# Fitting a Helical Minibinder to a Polyketide Cyclase

How do you grip a surface rich in methionine, proline and glycine, whose side chains offer so little for hydrogen bonding? That was the problem at this site on a polyketide cyclase from Pseudomonadota, formed by several loops, a helix and a few strand residues. Everything I say about structure and binding was computed, and none of it was measured.

The target sequence was: MGNMNLKIQRDFDFPIARVWDVLGDFGNIGWGAPGIQVDQIGTGPGMTRRLHMPGMEPIDEVLEAIDHSARRFSYTIPRGMPMPITNYRAEVELESLGDDRCRVHWGAVGDATGDFTGEQAAEILNGAYAQMLDALNAHLSQG

The starting binder, with 64 residues and three helices, was: MSPDMEKHYERLKRIMEKVIRRVKRKNPNPSPLEIVKALQKEARNYPDISAMELTMFFLHELGQ

Co-folded model of the target and the binder:
């Protein structure tokens, strides 16, 4: 069923624990969503980070699962998804590349909607993911 | 919508409209994907706006 598939990776020159401290704090997305009001509803699996966009219904991103030892989490967007994708599910996993480096894997699946093919929807998402990882690097670099 | 949200809305709209005009100067009938790619590139010029935010804004406006 899922005709939209994306997997990207990015290497970071930071210890994996530093990167996980940021990514594993699911409710704290301000480093990648500047100027957006974010409400945290709950904690742990099932929690929601609710993003308020101007002129739009809120976007609810729900934590599906998180494993701090494996440095992996997954999430869905059951309400407010503005991208041309339904049944969106994403997974983030970190891989150590030694004491001072790591790799972030970010994948997503879903069903393309509207006038977009699965490939086109994945291309849109790829561009957004790439900039989020740029923002992550900038955030880590300030400390 | 709060005054701060209205300001942000108008700013996103101005950026979106500028990018669309620029794309149309080169291709008068651009596809939505072509516009999205241009918006994602433009977002790099604004440290307080993500490519995801600008993309979501455009797609929401398009789907209205």
């Amino acid at each position: 069923m899922g005709n939209m598939n994306l997997k990207i990776q990015r290497d970071f020159d930071f210890p994996i624990a530093r990167v996980w401290d940021v990514l594993g704090d699911f409710g704290n997305i301000g480093w990648g969503a500047p100027g957006i009001q974010v409400d945290q509803i709950g904690t742990g699996p099932g929690m929601t980070r609710r993003l308020h966009m101007p002129g739009m219904e809120p976007i609810d991103e729900v934590l599906e699962a998180i494993d701090h030892s494996a440095r992996r989490f997954s999430y869905t967007i059951p309400r407010g998804m503005p991208m041309p994708i339904t049944n969106y599910r994403a997974e983030v996993e970190l891989e150590s590349l030694g004491d001072d480096r790591c790799r972030v894997h970010w994948g997503a699946v879903g069903d393309a909607t509207g006038d977009f093919t699965g490939e086109q929807a994945a291309e849109i998402l790829n561009g957004a993911y790439a900039q989020m990882l740029d923002a992550l690097n900038a955030h880590l670099s300030q400390g | 919508m709060s005054p701060d949200m209205e300001k942000h809305y108008e700013r996103l709209k101005r950026i979106m409209e500028k990018v669309i005009r620029r794309v149309k100067r080169k291709n008068p009938n651009p596809s939505p994907l072509e516009i999205v790619k241009a918006l994602q590139k433009e977002a790099r010029n604004y440290p307080d706006i993500s490519a995801m935010e600008l993309t979501m804004f455009f797609l929401h406006e398009l789907g209205q």

Each design was made from the best one so far, which I call the working design.

## The binder's second helix

We began with tyrosine in place of Leu33, glycine in place of Val36 and serine in place of His60. Leu33 had touched target Gln120, Glu123 and Ile124, Val36 target Ile124, and His60 target Met56. My guess, from the prediction, is that these changes greatly weakened binding. Tyr33 added a hydrogen bond to target Glu123 and Ser60 kept its contact, but Gly36 only grazed target Ile124. Glycine may also have loosened the helix.

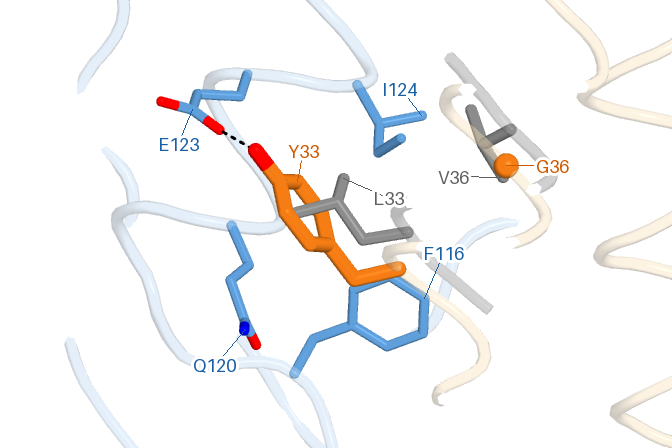
Tyrosine in place of Leu33 and glycine in place of Val36, with old side chains gray, new ones orange, and target Phe116, Gln120, Glu123 and Ile124 blue. Dashes in these pictures mark polar contacts in a single prediction; some don't hold up in repeat predictions, and the text doesn't count them.

Next, glycine in place of Val36 came with glutamine in place of Arg44, which had no steady partner. Owing to this pair, the modelled complex weakened. Neither new residue held a contact, so I suspect the lost packing on target Ile124, though glycine was never tested alone.

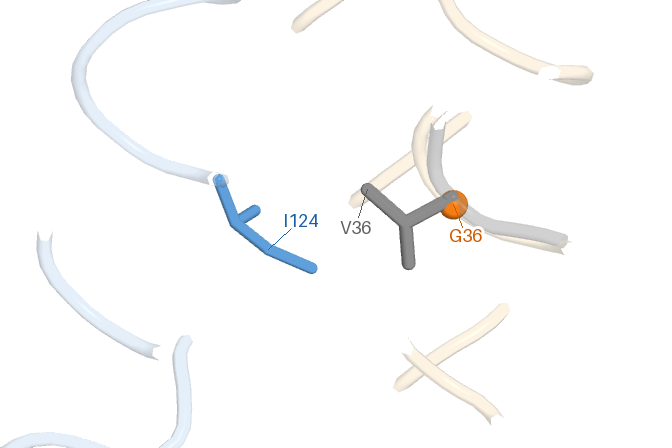
Glycine in place of Val36, beside target Ile124.

## The binder's third helix

Then came tyrosine in place of Met52, which had rested on target Ala128 and Met132. This variant was predicted to bind more avidly, and it became the working design. Tyr52 kept both neighbors, reached target Leu51 and Tyr129, and hydrogen-bonded to target Glu61. A ring tipped with a hydroxyl apparently suited a greasy pocket containing a carboxylate.

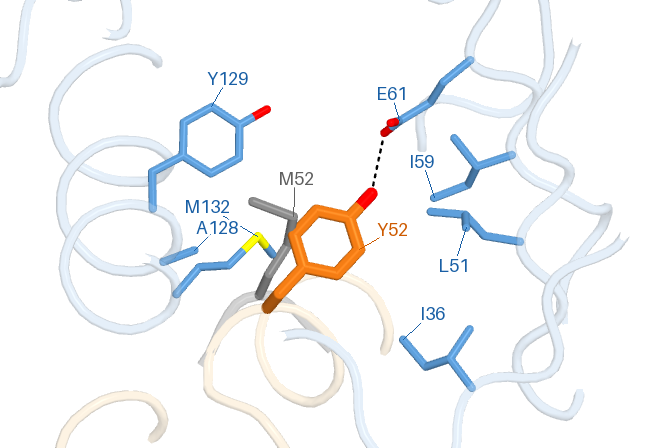
Tyrosine in place of Met52, among target Leu51, Glu61, Ala128, Tyr129 and Met132.

The next design put isoleucine in place of Phe57, which had brushed target Pro54 and Met56, and glutamine in place of Leu59, which had lain against target Pro82, Met83 and Phe116. My reading of the computation is that binding became much weaker. No reliable bound arrangement emerged, so I can only suggest that a polar amide fitted poorly in that hydrophobic patch.

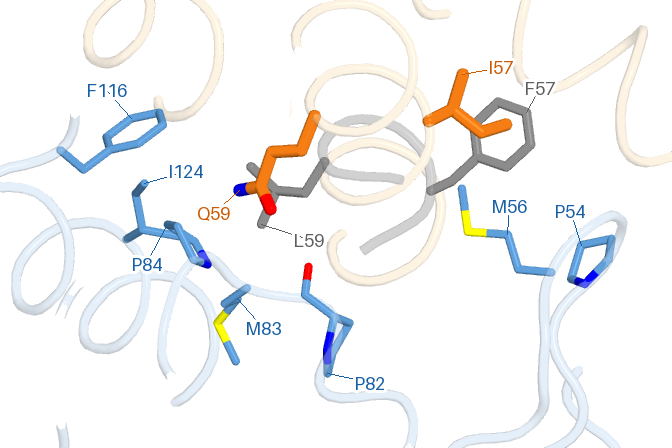
Isoleucine in place of Phe57 and glutamine in place of Leu59, with target Pro54, Met56, Pro82, Met83 and Phe116.

## The target's Pro54 loop and helix

Phenylalanine in place of Tyr9 removed a hydroxyl from a ring lying on target Pro54 and Gly55. Owing to this change, the predicted complex weakened sharply. The ring kept both contacts, while binder Tyr52 lost target Tyr129 and binder Leu59 lost target Pro82. The local contacts did not explain so large an effect.

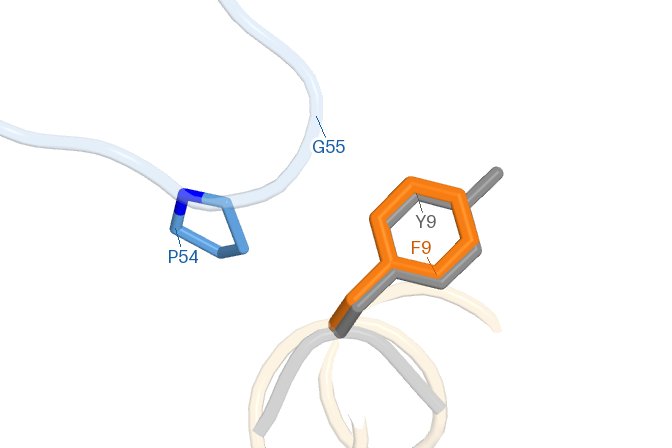
Phenylalanine in place of Tyr9, beside target Pro54 and Gly55.

Arginine went in place of Gln40, which had touched target Gly127, hydrogen-bonded to the backbone of target Ile124 and made a backbone hydrogen bond with target Gln131. This variant was expected to bind far less avidly than the working design. Arg40 lost only the Gln131 bond, but binder Val36, Lys37 and Arg44 all lost packing. Perhaps the longer side chain disturbed how the two helices met.

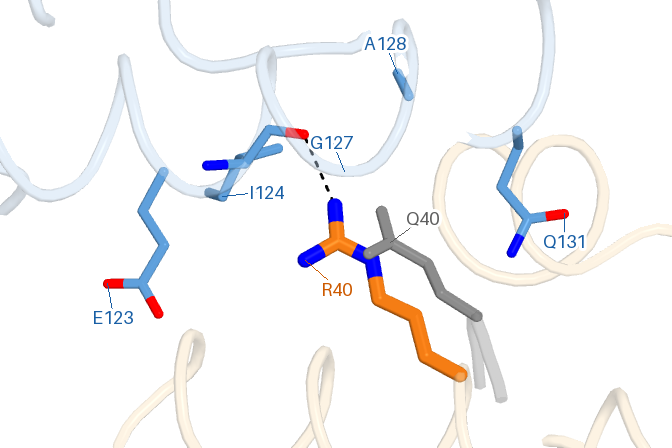
Arginine in place of Gln40, facing target Ile124, Gly127 and Gln131.

Alanine in place of Val36 and glutamate in place of Arg44 altered residues touching target Ile124 and Gln131, respectively. My guess from the model is that binding was about unchanged, and neither change was kept. Glu44 had no lasting contact, but Ala36 still reached target Ile124. A methyl group seemed enough there.

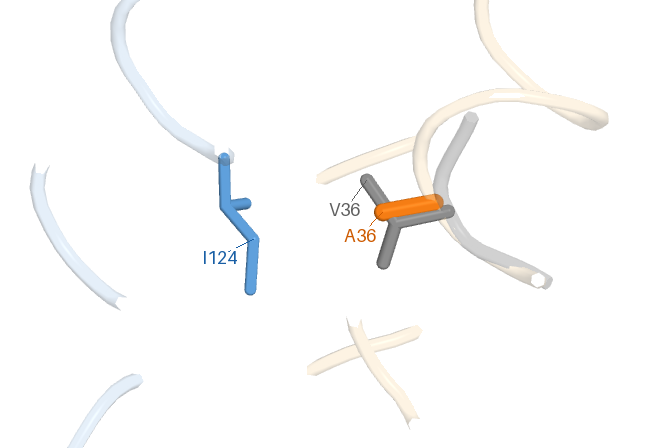
Alanine in place of Val36, beside target Ile124.

Another design combined glutamate in place of Lys37, glutamine in place of Ala51 and valine in place of binder Met56. Lys37 had formed a salt bridge with target Glu123, Ala51 had touched target Gln131, and the methionine had touched target Met53 and Pro82. With these changes, the computed complex weakened greatly. Glu37 now faced a like charge and, although Gln51 bonded to the backbone of target Ala128, binder Tyr52 lost target Leu51 and Glu61. Repulsion and a disturbed pocket were both plausible causes.

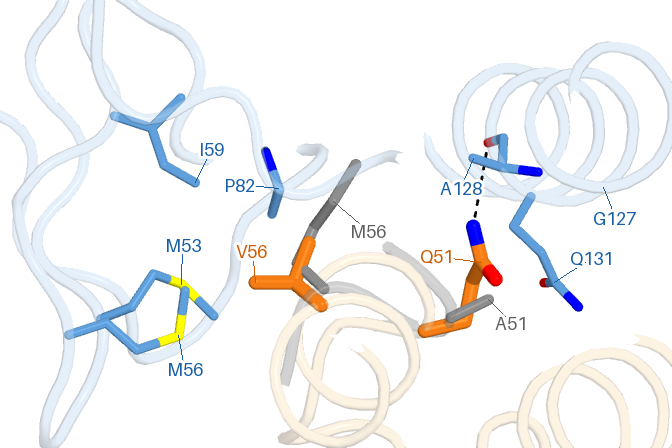
Valine in place of binder Met56 and glutamine in place of Ala51, with target Met53, Met56, Pro82, Ala128 and Gln131.

## Around the target's Pro82 loop

Next came phenylalanine in place of Leu59, which had sat on target Pro82, Met83 and Phe116, and asparagine in place of Gly63, which had no regular partner. The variant was predicted to bind more avidly and became the working design. Phe59 extended the old contacts to target Pro84 and Ile124, while Asn63 hydrogen-bonded to the backbone of target Pro82. The broader ring probably covered the patch more fully, though either change could have helped.

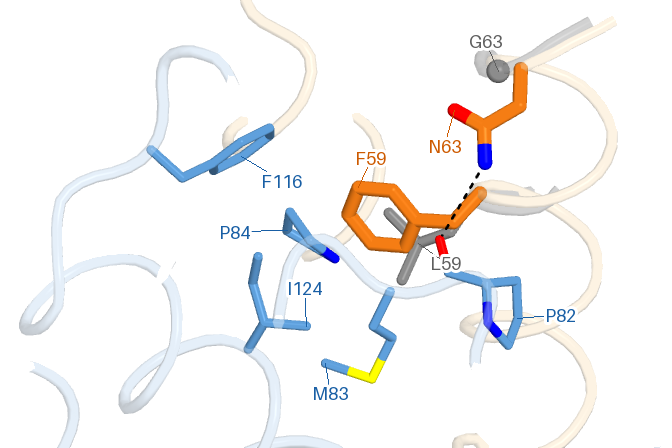
Phenylalanine in place of Leu59 and asparagine in place of Gly63, with target Pro82, Met83, Pro84, Phe116 and Ile124.

Isoleucine in place of Thr55 was paired with leucine in place of His60. Thr55 had touched target Met83, while His60 had touched target Met56 and bonded to the backbone of target Gly55. My guess, following the prediction, is that the pair weakened binding severely. The binder could not be placed with confidence. Both changes removed polar groups, and leucine could not have made histidine's hydrogen bond, but the cause remained uncertain.

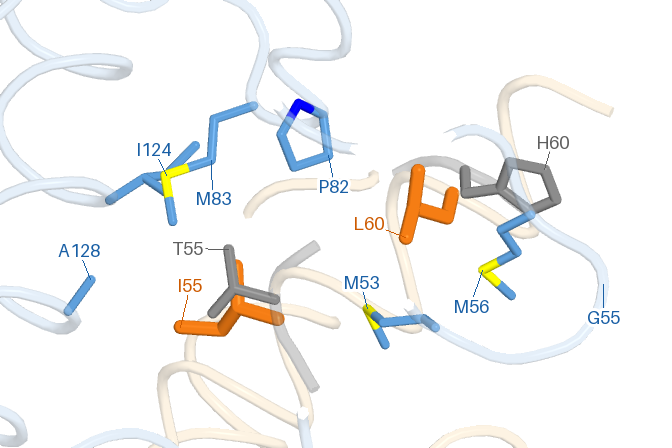
Isoleucine in place of Thr55 and leucine in place of His60, with target Gly55, Met56 and Met83.

Then leucine went in place of Arg44, by now without a steady contact, and proline in place of Asn63, the partner of target Pro82. After these changes, the modelled complex held about as before, and the working design stood. Leu44 met target Gln131, while Pro63 gave up the hydrogen bond. Either that bond mattered little or the new packing offset its loss.

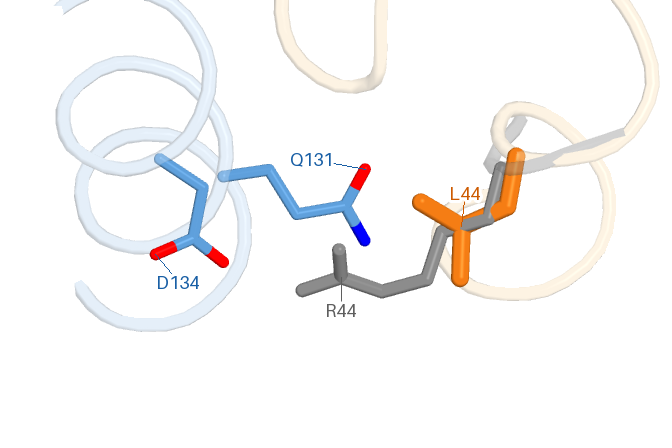
Leucine in place of Arg44, near target Gln131 and Asp134.

## Near the target's Pro34 loop and Gln131

Lysine in place of Glu53 reversed a charge lying against target Ile36 and Met53. This variant was expected to bind less avidly than the working design. Lys53 kept those contacts and bonded to the backbone of target Pro34, but binder Met5 and Met56 both lost target Met53. The lost packing may have outweighed the new bond.

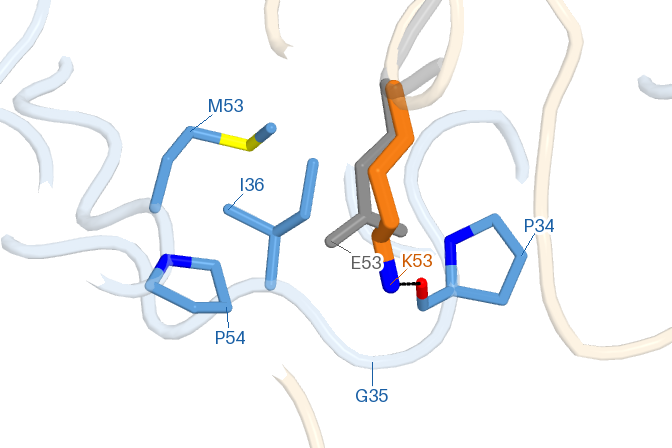
Lysine in place of Glu53, with target Pro34, Ile36 and Met53.

Phenylalanine went in place of Pro47, which had skimmed target Pro34, and tyrosine in place of Ala51, which had met target Gln131 through packing and a backbone hydrogen bond. My reading is that predicted binding fell steeply. Phe47 stayed peripheral, Tyr51 lost the hydrogen bond, and binder Tyr52 lost target Met132. A bulky ring at position 51 may have crowded its neighbor, or the loop may have needed proline's rigidity.

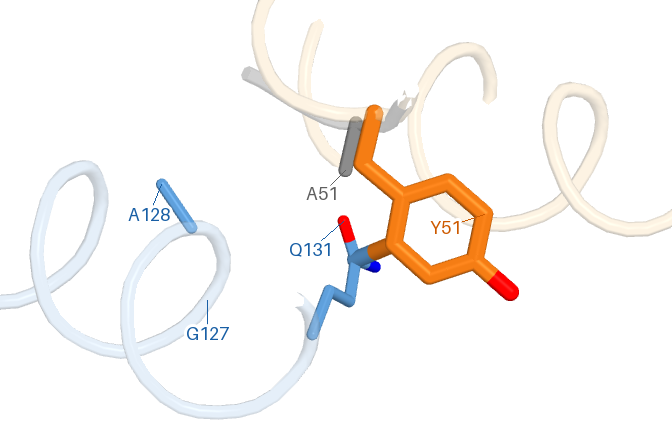
Tyrosine in place of Ala51, beside target Gly127, Ala128 and Gln131.

Lysine in place of Arg11 kept the charge at a position with no stable target contact. With this change, the computed complex stayed about as strong, and it was not carried forward. Lys11 found no partner either, which probably explained the indifference.

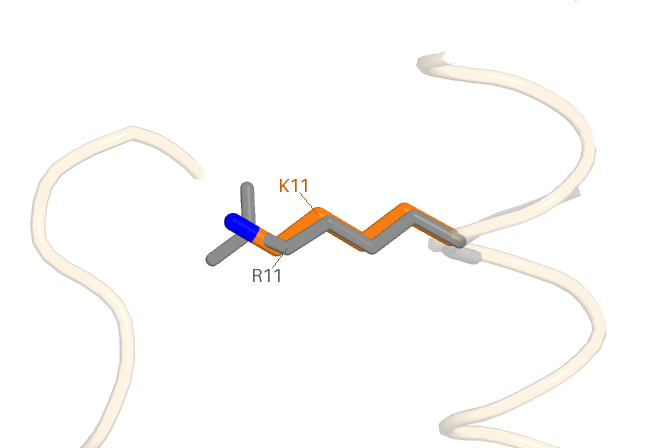
Lysine in place of Arg11, with no target residue near enough to draw.

The next design had arginine in place of His8, isoleucine in place of Pro32 and leucine in place of Arg44. His8 had touched target Pro54, Pro32 target Phe116, and Arg44 nothing consistently. This variant was predicted to bind more avidly and became the working design. Arg8 spanned target Gly35 and Pro54, Ile32 only grazed target Phe116, and Leu44 rested on target Gln131. Arginine's reach across two loops was an appealing explanation, but no design isolated it.

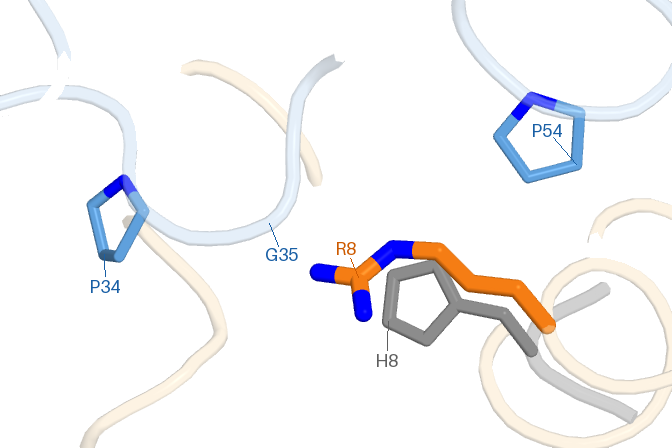
Arginine in place of His8, with target Pro34, Gly35 and Pro54.

Arginine in place of Val36 again changed a neighbor of target Ile124. My guess from the model is that it weakened binding greatly. Arg36 left Ile124 and bonded to the backbone of target Gly127, while binder Gln40 lost its bond to target Ile124 and binder Lys37 its packing on target Glu123. Alongside glycine and alanine, this suggested that the position wanted a small hydrophobic side chain.

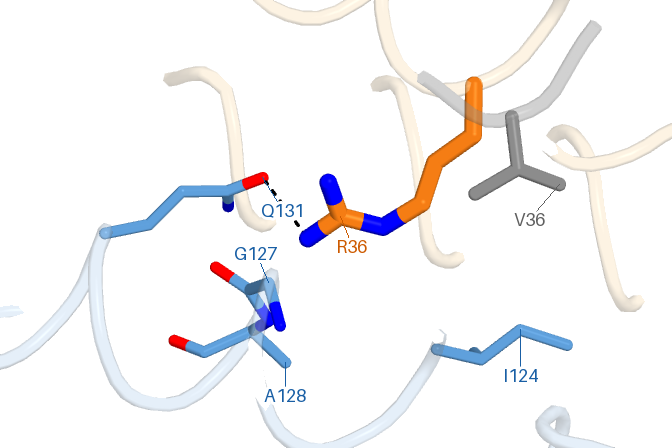
Arginine in place of Val36, with target Ile124, Gly127, Ala128 and Gln131.

Lysine in place of Ile49, at the edge of target Pro34, accompanied tyrosine in place of Glu53, which had touched target Ile36 and Met53. Owing to this pair, the predicted complex became far weaker. Yet Lys49 settled on target Pro34, and Tyr53 added a bond to the backbone of target Ala33. Losses elsewhere, including binder Tyr52's contact with target Leu51, may have cost more.

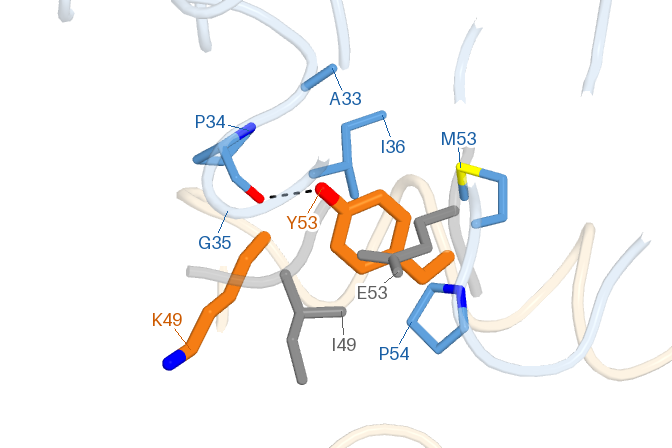
Tyrosine in place of Glu53 and lysine in place of Ile49, with target Ala33, Pro34, Ile36 and Met53.

Lysine went in place of Ala51, which had touched target Gln131, and valine in place of Phe57, which had brushed target Pro54 and Met56. This variant was expected to bind far less avidly than the working design. Val57 packed against target Met56, but Lys51 scarcely reached the target helix, and binder Met5 and Arg8 lost loop contacts. The pair may have shifted the binder's first helix.

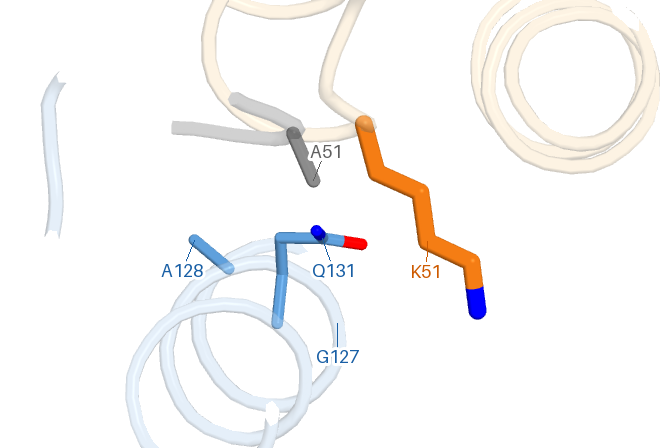
Lysine in place of Ala51, near target Gly127, Ala128 and Gln131.

Valine in place of Ile49 shortened a side chain that had only skimmed target Pro34. My guess is that, as computed, binding was essentially unchanged, and the working design stayed. Val49 touched the same proline just as lightly, so little seemed to depend on the missing carbon.

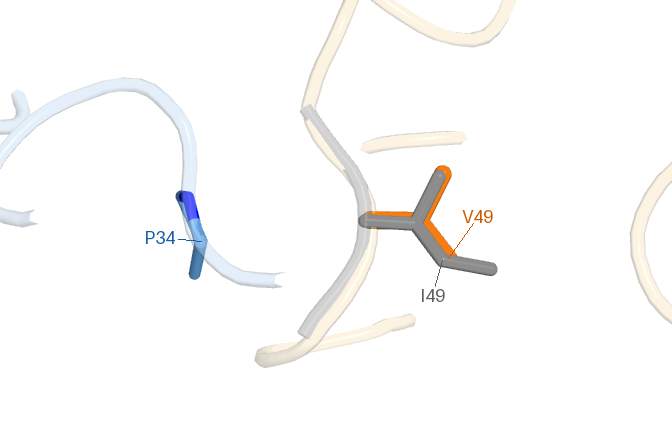
Valine in place of Ile49, beside target Pro34.

## The whole interface

The best design carried Arg8, Ile32, Leu44, Tyr52, Phe59 and Asn63. It was predicted to bind far better than the starting binder, through a confidently modelled interface.

Its sequence was: MSPDMEKRYERLKRIMEKVIRRVKRKNPNPSILEIVKALQKEALNYPDISAYELTMFFFHELNQ

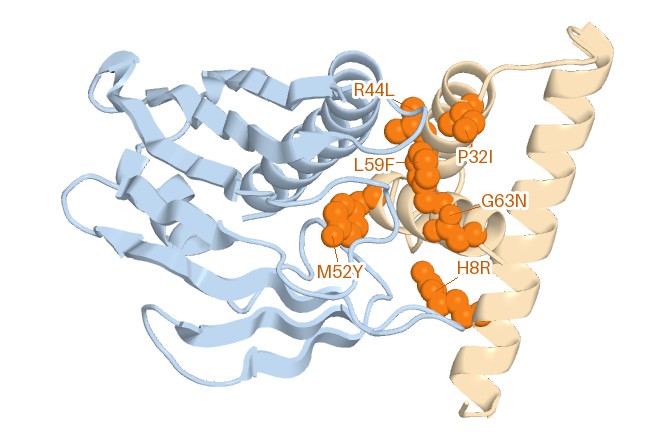
The final complex, with the target pale blue, the binder pale orange and the side chains that differ from the start as orange spheres.

So what did this target want? On the binder's third helix, the predictions favored two aromatic residues: tyrosine at 52, packing among hydrophobic groups while bonding to target Glu61, and phenylalanine at 59, covering the patch around target Met83 and Phe116. The phenylalanine arrived with Asn63, so they shared the credit. Binder Glu53, Met56 and His60 lay against the target's loops, and every design replacing one fared worse.

On the second helix, the predictions favored a small hydrophobic residue at 36, glutamine at 40 and probably a positive charge at 37, opposite target Glu123. On the first, they favored tyrosine at 9, hydroxyl included, and possibly arginine at 8.

They went against glycine or arginine at binder position 36, and against designs with a large residue at 51 or a polar one at 59, although only the arginine was tested alone. Above all, they favored preserving the existing fit, since a new hydrogen bond repeatedly failed to rescue a design that lost packing elsewhere.